A nanobody against a lamiid ACB domain

A tyrosine on one of the target's helices lies at the heart of this site, with a lysine one turn away and a largely greasy surface beside it. The target is an ACB domain-containing protein from lamiids, possibly just one domain of it, and the binder is a nanobody.

Here is the target: MGLKEKFEEHHLKDKLLPGTIDHKDMLILYGLYKQAKIGNVNTDPSTFSNGIDIAMWDAWKAVEGKPTDEAMTEYIAKVKALVHETSTSSLTICHCCSIC

And the starting nanobody: EVQLQASGGGLVQPGGSLRLSCAASGIISEFDAISWYRQAPGKQREVVATIFIFGTTEYQDSVEGRFTISRDMAKNTVYLQMNSLKPEDTAVYFCNARKFDGGYLSYWGQGTQVTVSS

Predicted complex (target, then binder):
Amino acid sequence: MGLKEKFEEHHLKDKLLPGTIDHKDMLILYGLYKQAKIGNVNTDPSTFSNGIDIAMWDAWKAVEGKPTDEAMTEYIAKVKALVHETSTSSLTICHCCSIC
Amino acid sequence: EVQLQASGGGLVQPGGSLRLSCAASGIISEFDAISWYRQAPGKQREVVATIFIFGTTEYQDSVEGRFTISRDMAKNTVYLQMNSLKPEDTAVYFCNARKFDGGYLSYWGQGTQVTVSS
Repeated sequence: MGLKEKFEEHHLKDKLLPGTIDHKDMLILYGLYKQAKIGNVNTDPSTFSNGIDIAMWDAWKAVEGKPTDEAMTEYIAKVKALVHETSTSSLTICHCCSIC
Repeated sequence: EVQLQASGGGLVQPGGSLRLSCAASGIISEFDAISWYRQAPGKQREVVATIFIFGTTEYQDSVEGRFTISRDMAKNTVYLQMNSLKPEDTAVYFCNARKFDGGYLSYWGQGTQVTVSS
């Protein structure tokens, strides 16, 4: 399965992303997704009317210049990390070190 | 051309519930954000709830815990479940979808009236 196909597989599947990912992680995913899907940021934020839309633009701007393949790879890695992190964070198991 | 149509409004008693639907003619996964807005008589339109491209949600303080925004990708529909309704929730409710691609693309549906009164 090629990189583009893996990227599309990970995008917008409700089952892959936890419903409770916070706004910071959402913005990271958003910036990478837009860079991978469209390329460099191509909108003017001076016309935006709310703070979250500006934050989304900032997240996309932050990855301006990143090559498409790199953005896809990082997006896939971030989705996988979030899915894994949510699965392990639902466990209340004490860590195994003696200082616990 | 994307078209949005809000429905499900009506008259309900305080404490009651309604479920609003926003049906889209296009693919809702193409939007960066989809929001429910409301406008009461004599007031400015205000955002009530937003669902972002990856499923994260955000709510106005006055409705948090009472309203839930959700979506069904297969039906291209976004929902607003409104519980514990109060008279101050009385308004016309609108859905909005927006996308940032070469510009700010914003689409509004026709509204649906919600009236909460005894």

Numbering runs sequentially along each chain, with no antibody scheme. All the structures, and every verdict on whether binding rises, falls or holds, come from computation and not from measurement.

Our tyrosine is the target's Y30. The binder's CDR1 reaches it with D32, CDR2 lays hydrophobic side chains beside it, and CDR3 stretches across the target's N42, F48 and D53. We compare each mutant with the best design so far, which we call the template. Substitutions are always in the binder.

Mutant 1. We begin with I53V+R98S+Y104F. In CDR2, I53 rests against the target's H11 and Y33; in CDR3, R98 forms a salt bridge with target D53 and Y104 leans on target F48. Predicted affinity is far lower, and the mutant finds no reliable placement. Losing the charge pair may matter, but the three substitutions cannot be separated.

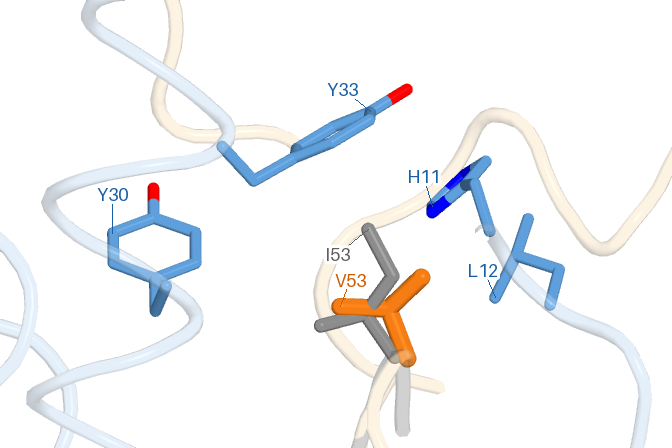
I53V laid onto the template's pose near target H11, L12, Y30 and Y33, with the old side chain gray, the new one orange and target residues blue. Here and below, any dashes link polar atoms that lie close in one sampled model; the description keeps to bonds found in a majority of the models.

Mutant 2. T50I replaces a CDR2 threonine that has no lasting contact with the target. The calculation strongly disfavors it. The binding mode becomes uncertain, and the contacts offer no explanation.

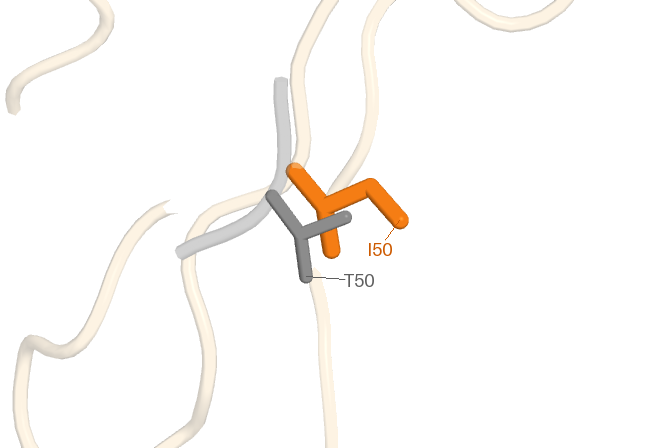
T50I, with no target residue close enough to draw.

Mutant 3. Now take T50I+K99N+G102N. Neither T50 nor CDR3's K99 holds the target, while G102 hydrogen-bonds through its backbone to target N42. Predicted affinity is higher, and all three substitutions enter the template. N102 keeps the backbone bond and adds a side-chain bond to N42; I50 grazes target I52, and N99 makes no steady contact. The binder's F100 gains contact with target Y30 and M56 and moves its backbone bond from K34 to T43, while binder D101 loses its bond to N42. A reseated CDR3 plausibly explains the gain, though no single substitution can claim it. Notice that T50I fares very differently in company.

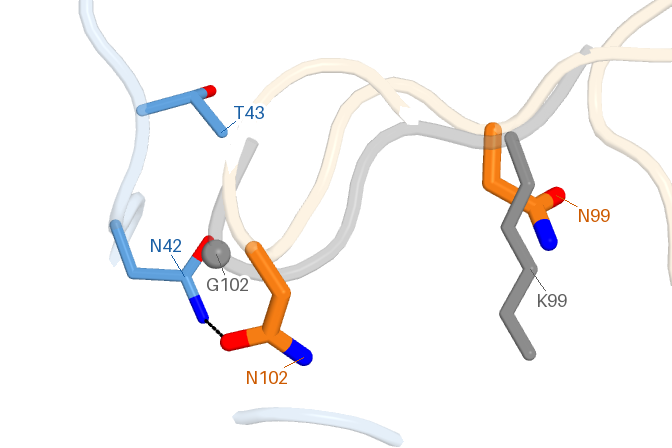
G102N and K99N, with target N42 and T43.

Mutant 4. F31L shrinks a CDR1 phenylalanine that does not steadily touch the target. This is expected to hurt badly. The leucine makes no contact either, yet binder F100 loses its backbone bond to target T43, and binder D101 comes off target K34 and W60. The ring may support the loops from within the nanobody.

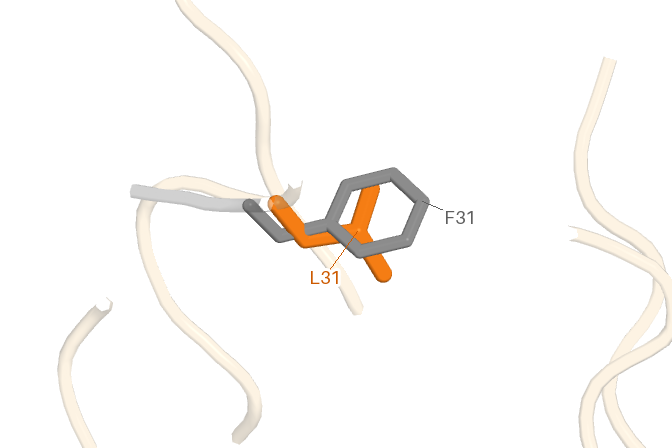
F31L, with no target residue within drawing range.

Mutant 5. Next is F54A+N102V+Y104E. CDR2's F54 nestles among target L29, Y30, Y33 and Y75, and N102 bonds to target N42. Y104, still against target F48, hydrogen-bonds to target S49 and D53 in this template. Predicted affinity falls sharply, with no dependable model of the complex. Two rings and an amide go at once, and an acid arrives where it could repel target D53; any of these might contribute.

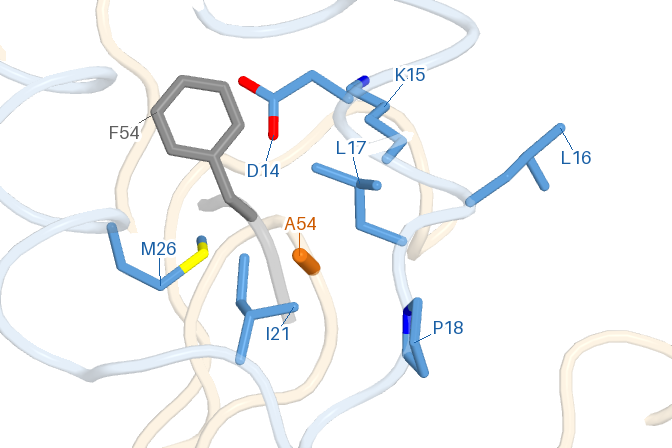
F54A, with target residues including D14, L17, I21 and M26.

Mutant 6. Y104P alone removes the ring that meets target F48 and the hydroxyl that serves S49 and D53. It is disfavored by the calculation. Proline holds nothing on the target, binder F100 leaves target Y30, and binder D101 loses its packing with K34 and W60. The tyrosine probably helps seat the whole loop, although proline may also bend the backbone.

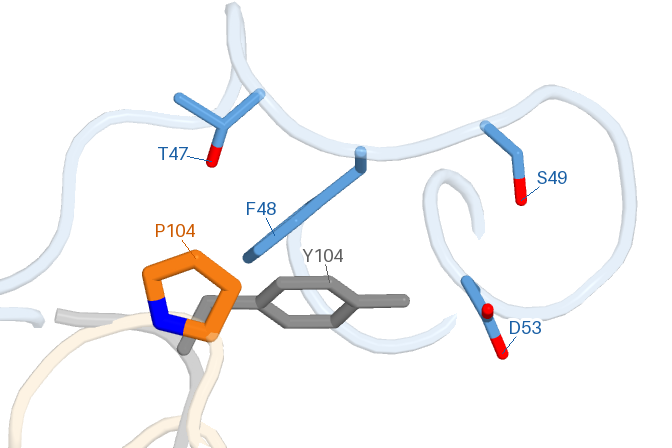
Y104P, with target T47, F48, S49 and D53.

Mutant 7. R98Y puts a neutral ring in place of the arginine paired with target D53. Predicted affinity is much lower, and no convincing pose emerges. Tyrosine cannot supply a positive charge, so the missing salt bridge is a likely cause, perhaps along with the ring's stiff bulk.

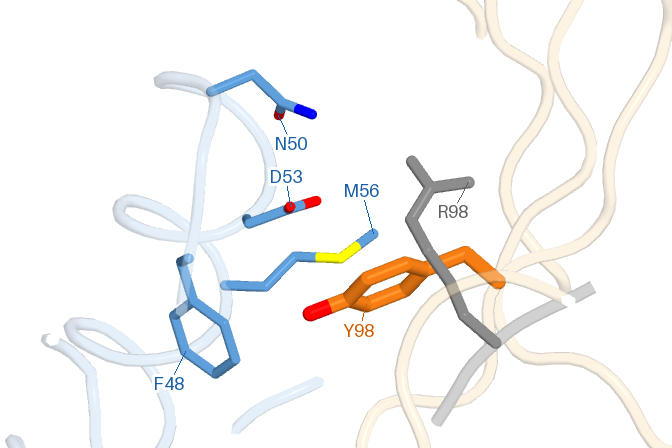
R98Y, with target F48, N50, D53 and M56.

Mutant 8. Y104N offers a small amide where the tyrosine spans target F48, S49 and D53. The substitution is expected to hurt. Asparagine still touches F48, but the hydrogen bonds to S49 and D53 vanish, as does the side-chain bond from binder N102 to target N42. Polarity apparently does not suffice without the tyrosine's reach.

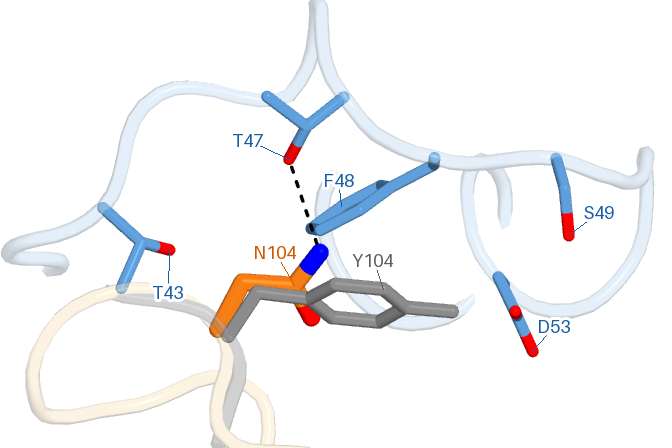
Y104N, with target T43, T47, F48, S49 and D53.

Mutant 9. D32V changes the CDR1 aspartate that hydrogen-bonds to target Y30 and pairs with target K34. The calculation comes down heavily against it and cannot place the binder with confidence. Valine has neither a charge nor a side-chain acceptor, so it would leave both partners unsatisfied.

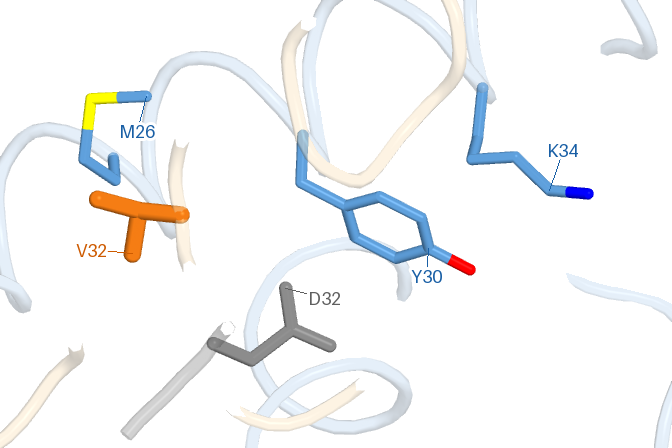
D32V, with target M26, Y30 and K34.

Mutant 10. L105P alters a CDR3 leucine with no persistent target contact. Predicted affinity is higher, and the proline joins the template. It too stays off the target, and the contact gained is elsewhere, between binder F54 and target D14. Proline restricts the backbone and might steady CDR3, but the contacts do not establish that.

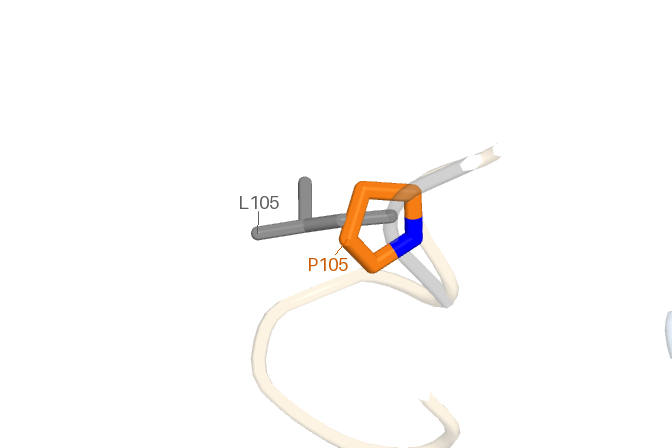
L105P, with no target residue near enough to show.

Mutant 11. F100Y adds a hydroxyl to the CDR3 ring that sits among target Y30, F48, D53 and M56. Predicted affinity is lower. The tyrosine gains a hydrogen bond to D53 and keeps M56 and the backbone bond to T43, but it gives up Y30 and F48. Binder R98 also loses its packing against D53. The new bond seems a poor trade for the aromatic contacts.

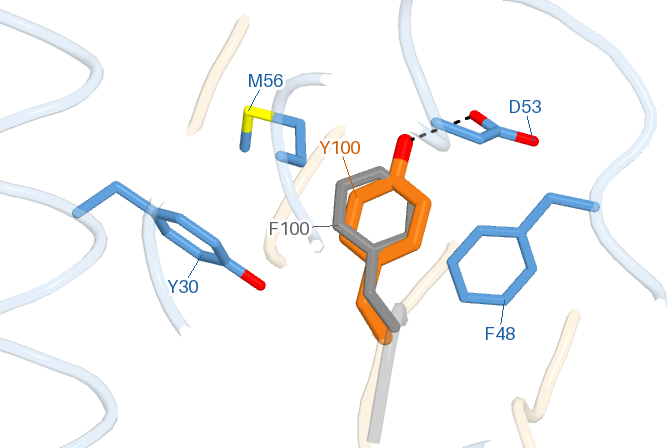
F100Y, with target Y30, F48, D53 and M56.

Mutant 12. Consider I53R+R98V+F100S. I53 lies against target Y30 and Y33, R98 pairs with target D53, and F100 occupies the patch we just saw. The combination is strongly disfavored, and the nanobody docks differently. Binder R53 and S100 hold nothing steadily, while V98 lands on target E74. Removing hydrophobic contacts and a salt bridge together probably leaves too little to define the original pose.

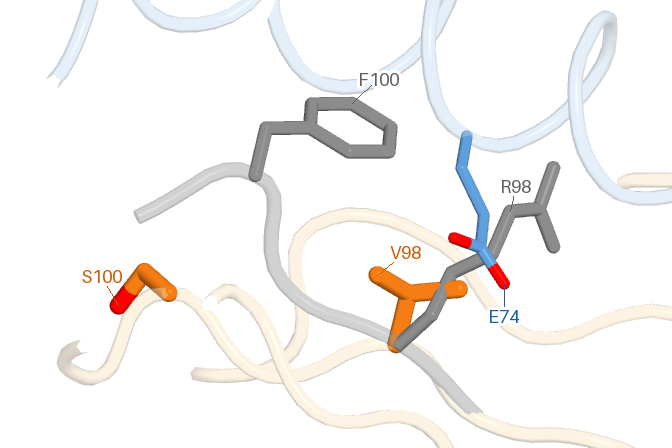
F100S and R98V, with the template laid onto the mutant's pose and target E74 drawn.

Mutant 13. F52A+F54V+D101Y spans two loops. CDR2's F52 covers target M26, I52 and M56, F54 sits in its mostly aromatic niche, and CDR3's D101 touches target W60 and pairs with K34. Predicted affinity drops a long way, and the pose is unresolved. Lost hydrophobic surface and a lost charge pair are both candidates, and we cannot divide the blame.

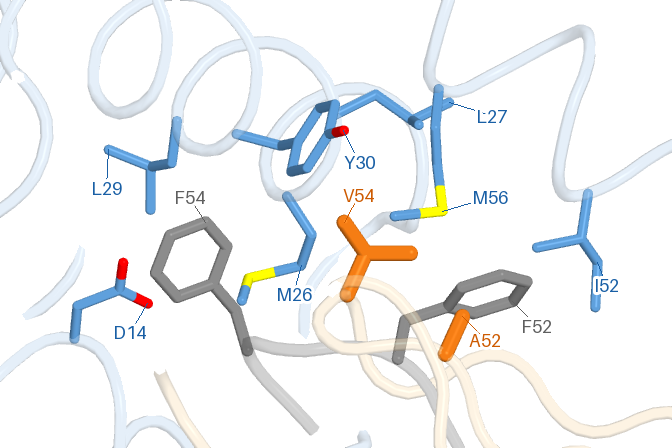
F54V and F52A, with target residues including M26, L29, Y30, I52 and M56.

Mutant 14. T56A trims a CDR2 threonine that bonds to the backbone of target I21 and fits against H23 and M26. It is expected to hurt greatly, and no trustworthy complex appears. Alanine lacks both the hydroxyl and the branch, so either lost bonding or lost packing could be responsible.

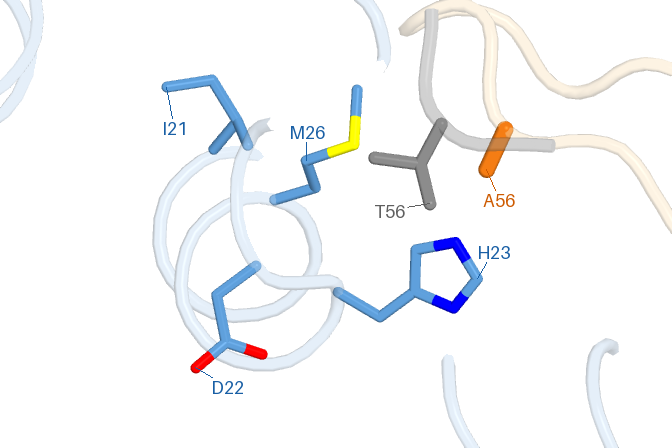
T56A, with target I21, D22, H23 and M26.

Mutant 15. N102R brings a long cation to the position that grips target N42 by backbone and side chain. The calculation disfavors it by a wide margin. Arginine abandons N42 and only brushes target T43, and binder Y104 loses its bond to the backbone of target S49. The side chain is probably too large for this spot.

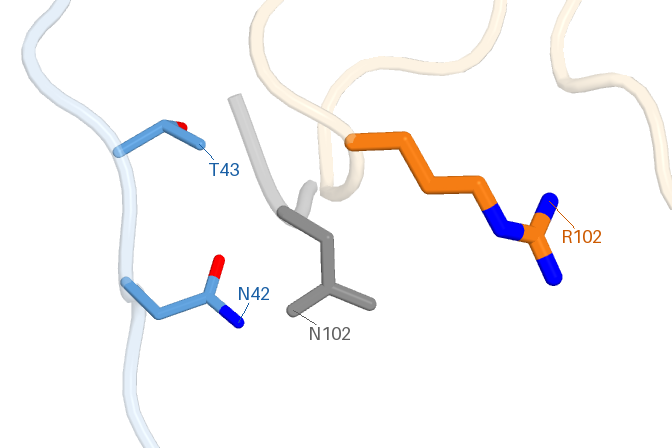
N102R, with target N42 and T43.

Mutant 16. N102Q keeps the amide that meets target N42 and lengthens it by one carbon. Predicted affinity is far lower. The backbone bond survives but the side-chain bond does not; binder Y104 again lets go of the S49 backbone, and binder I53 leaves target Y30. Length, as well as chemistry, appears to count here.

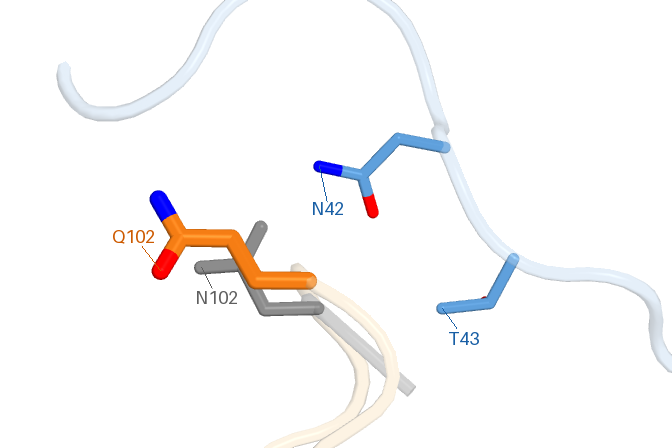
N102Q, with target N42 and T43.

Mutant 17. T56S+R98K+Y104F makes three conservative substitutions, at the residues facing target H23 and M26, target D53, and target F48 and S49, respectively. Together they are expected to do great harm, and the binder's position is left undetermined. A methyl, a guanidinium and a hydroxyl disappear; small losses may add up, or one may dominate.

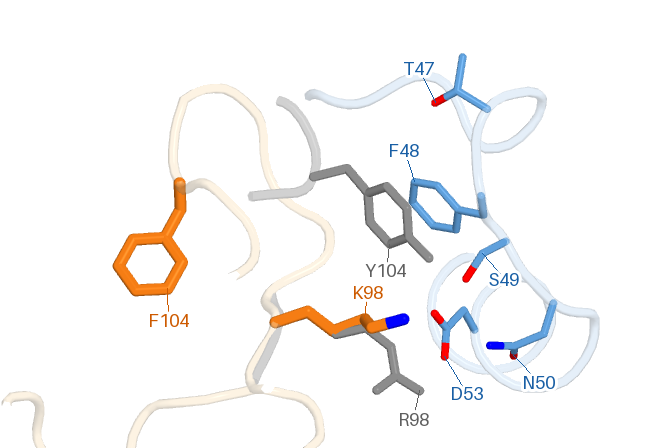
Y104F and R98K laid onto the template's pose, with target T47, F48, S49, N50 and D53.

Mutant 18. F52D places an acid where the ring covers target M26, I52 and M56. Predicted affinity is much lower, with no credible docking. Burying a carboxylate against these greasy side chains would strip away its water and offer no partner in return.

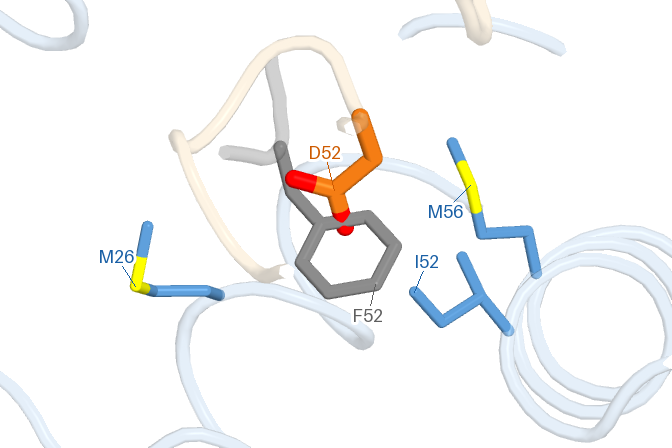
F52D, with target M26, I52 and M56.

Mutant 19. F52V puts a small, branched hydrocarbon in place of that same ring over target M26, I52 and M56. It is favored by the calculation and becomes the template. Valine keeps all those partners. Binder I50 now packs against target N50 and I52, and framework Y37 hydrogen-bonds to target N50, although binder T56 loses its bond to target I21. The smaller side chain may let this face settle closer while remaining hydrophobic.

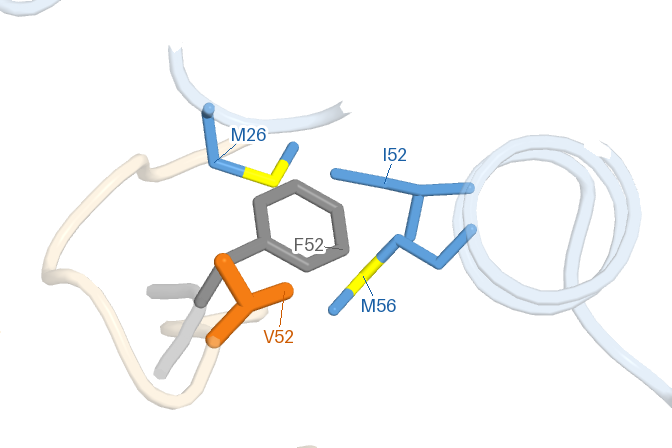
F52V, with target M26, I52 and M56.

That makes mutant 19 the best design overall. It carries T50I+F52V+K99N+G102N+L105P, its modelled interface is confident, and its predicted affinity is far higher than at the start.

Here is its sequence: EVQLQASGGGLVQPGGSLRLSCAASGIISEFDAISWYRQAPGKQREVVAIIVIFGTTEYQDSVEGRFTISRDMAKNTVYLQMNSLKPEDTAVYFCNARNFDNGYPSYWGQGTQVTVSS

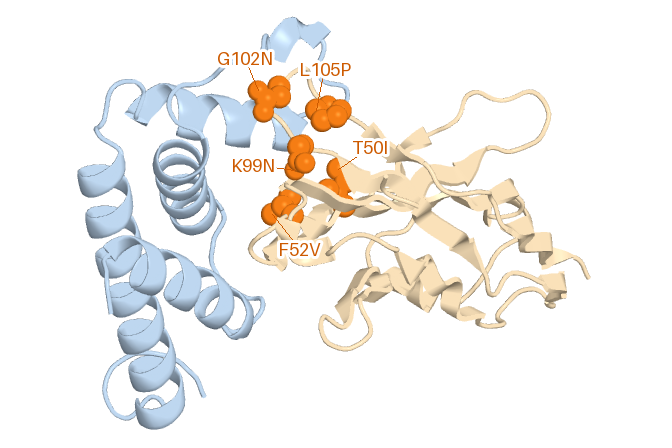
The final complex, with the target pale blue, the binder pale orange and side chains that differ from the start as orange spheres.

So what does this target want? Around its Y30 and K34, the predictions favor an aspartate at binder position 32 and a phenylalanine, without the extra hydroxyl, at 100. Binder I53 and F54 fill the neighboring aromatic surface and D101 also pairs with K34, though these three were only ever changed alongside other residues.

Over the target's M26, I52 and M56, the predictions favor a compact hydrophobe at binder position 52 and reject an acid. Next door, they prefer threonine to alanine at 56; since the best design lacks the bond to target I21, its packing may be the more important part. Along CDR3, they favor arginine at 98 for target D53, a short amide at 102 for target N42, and tyrosine at 104 to reach target F48, S49 and D53 together.

They disfavor removing those charge partners, lengthening residue 102 or shrinking residue 104. They also depend on binder residues that make no steady target contact, favoring phenylalanine over leucine at 31 and proline over leucine at 105, perhaps because these hold the contacting loops in shape.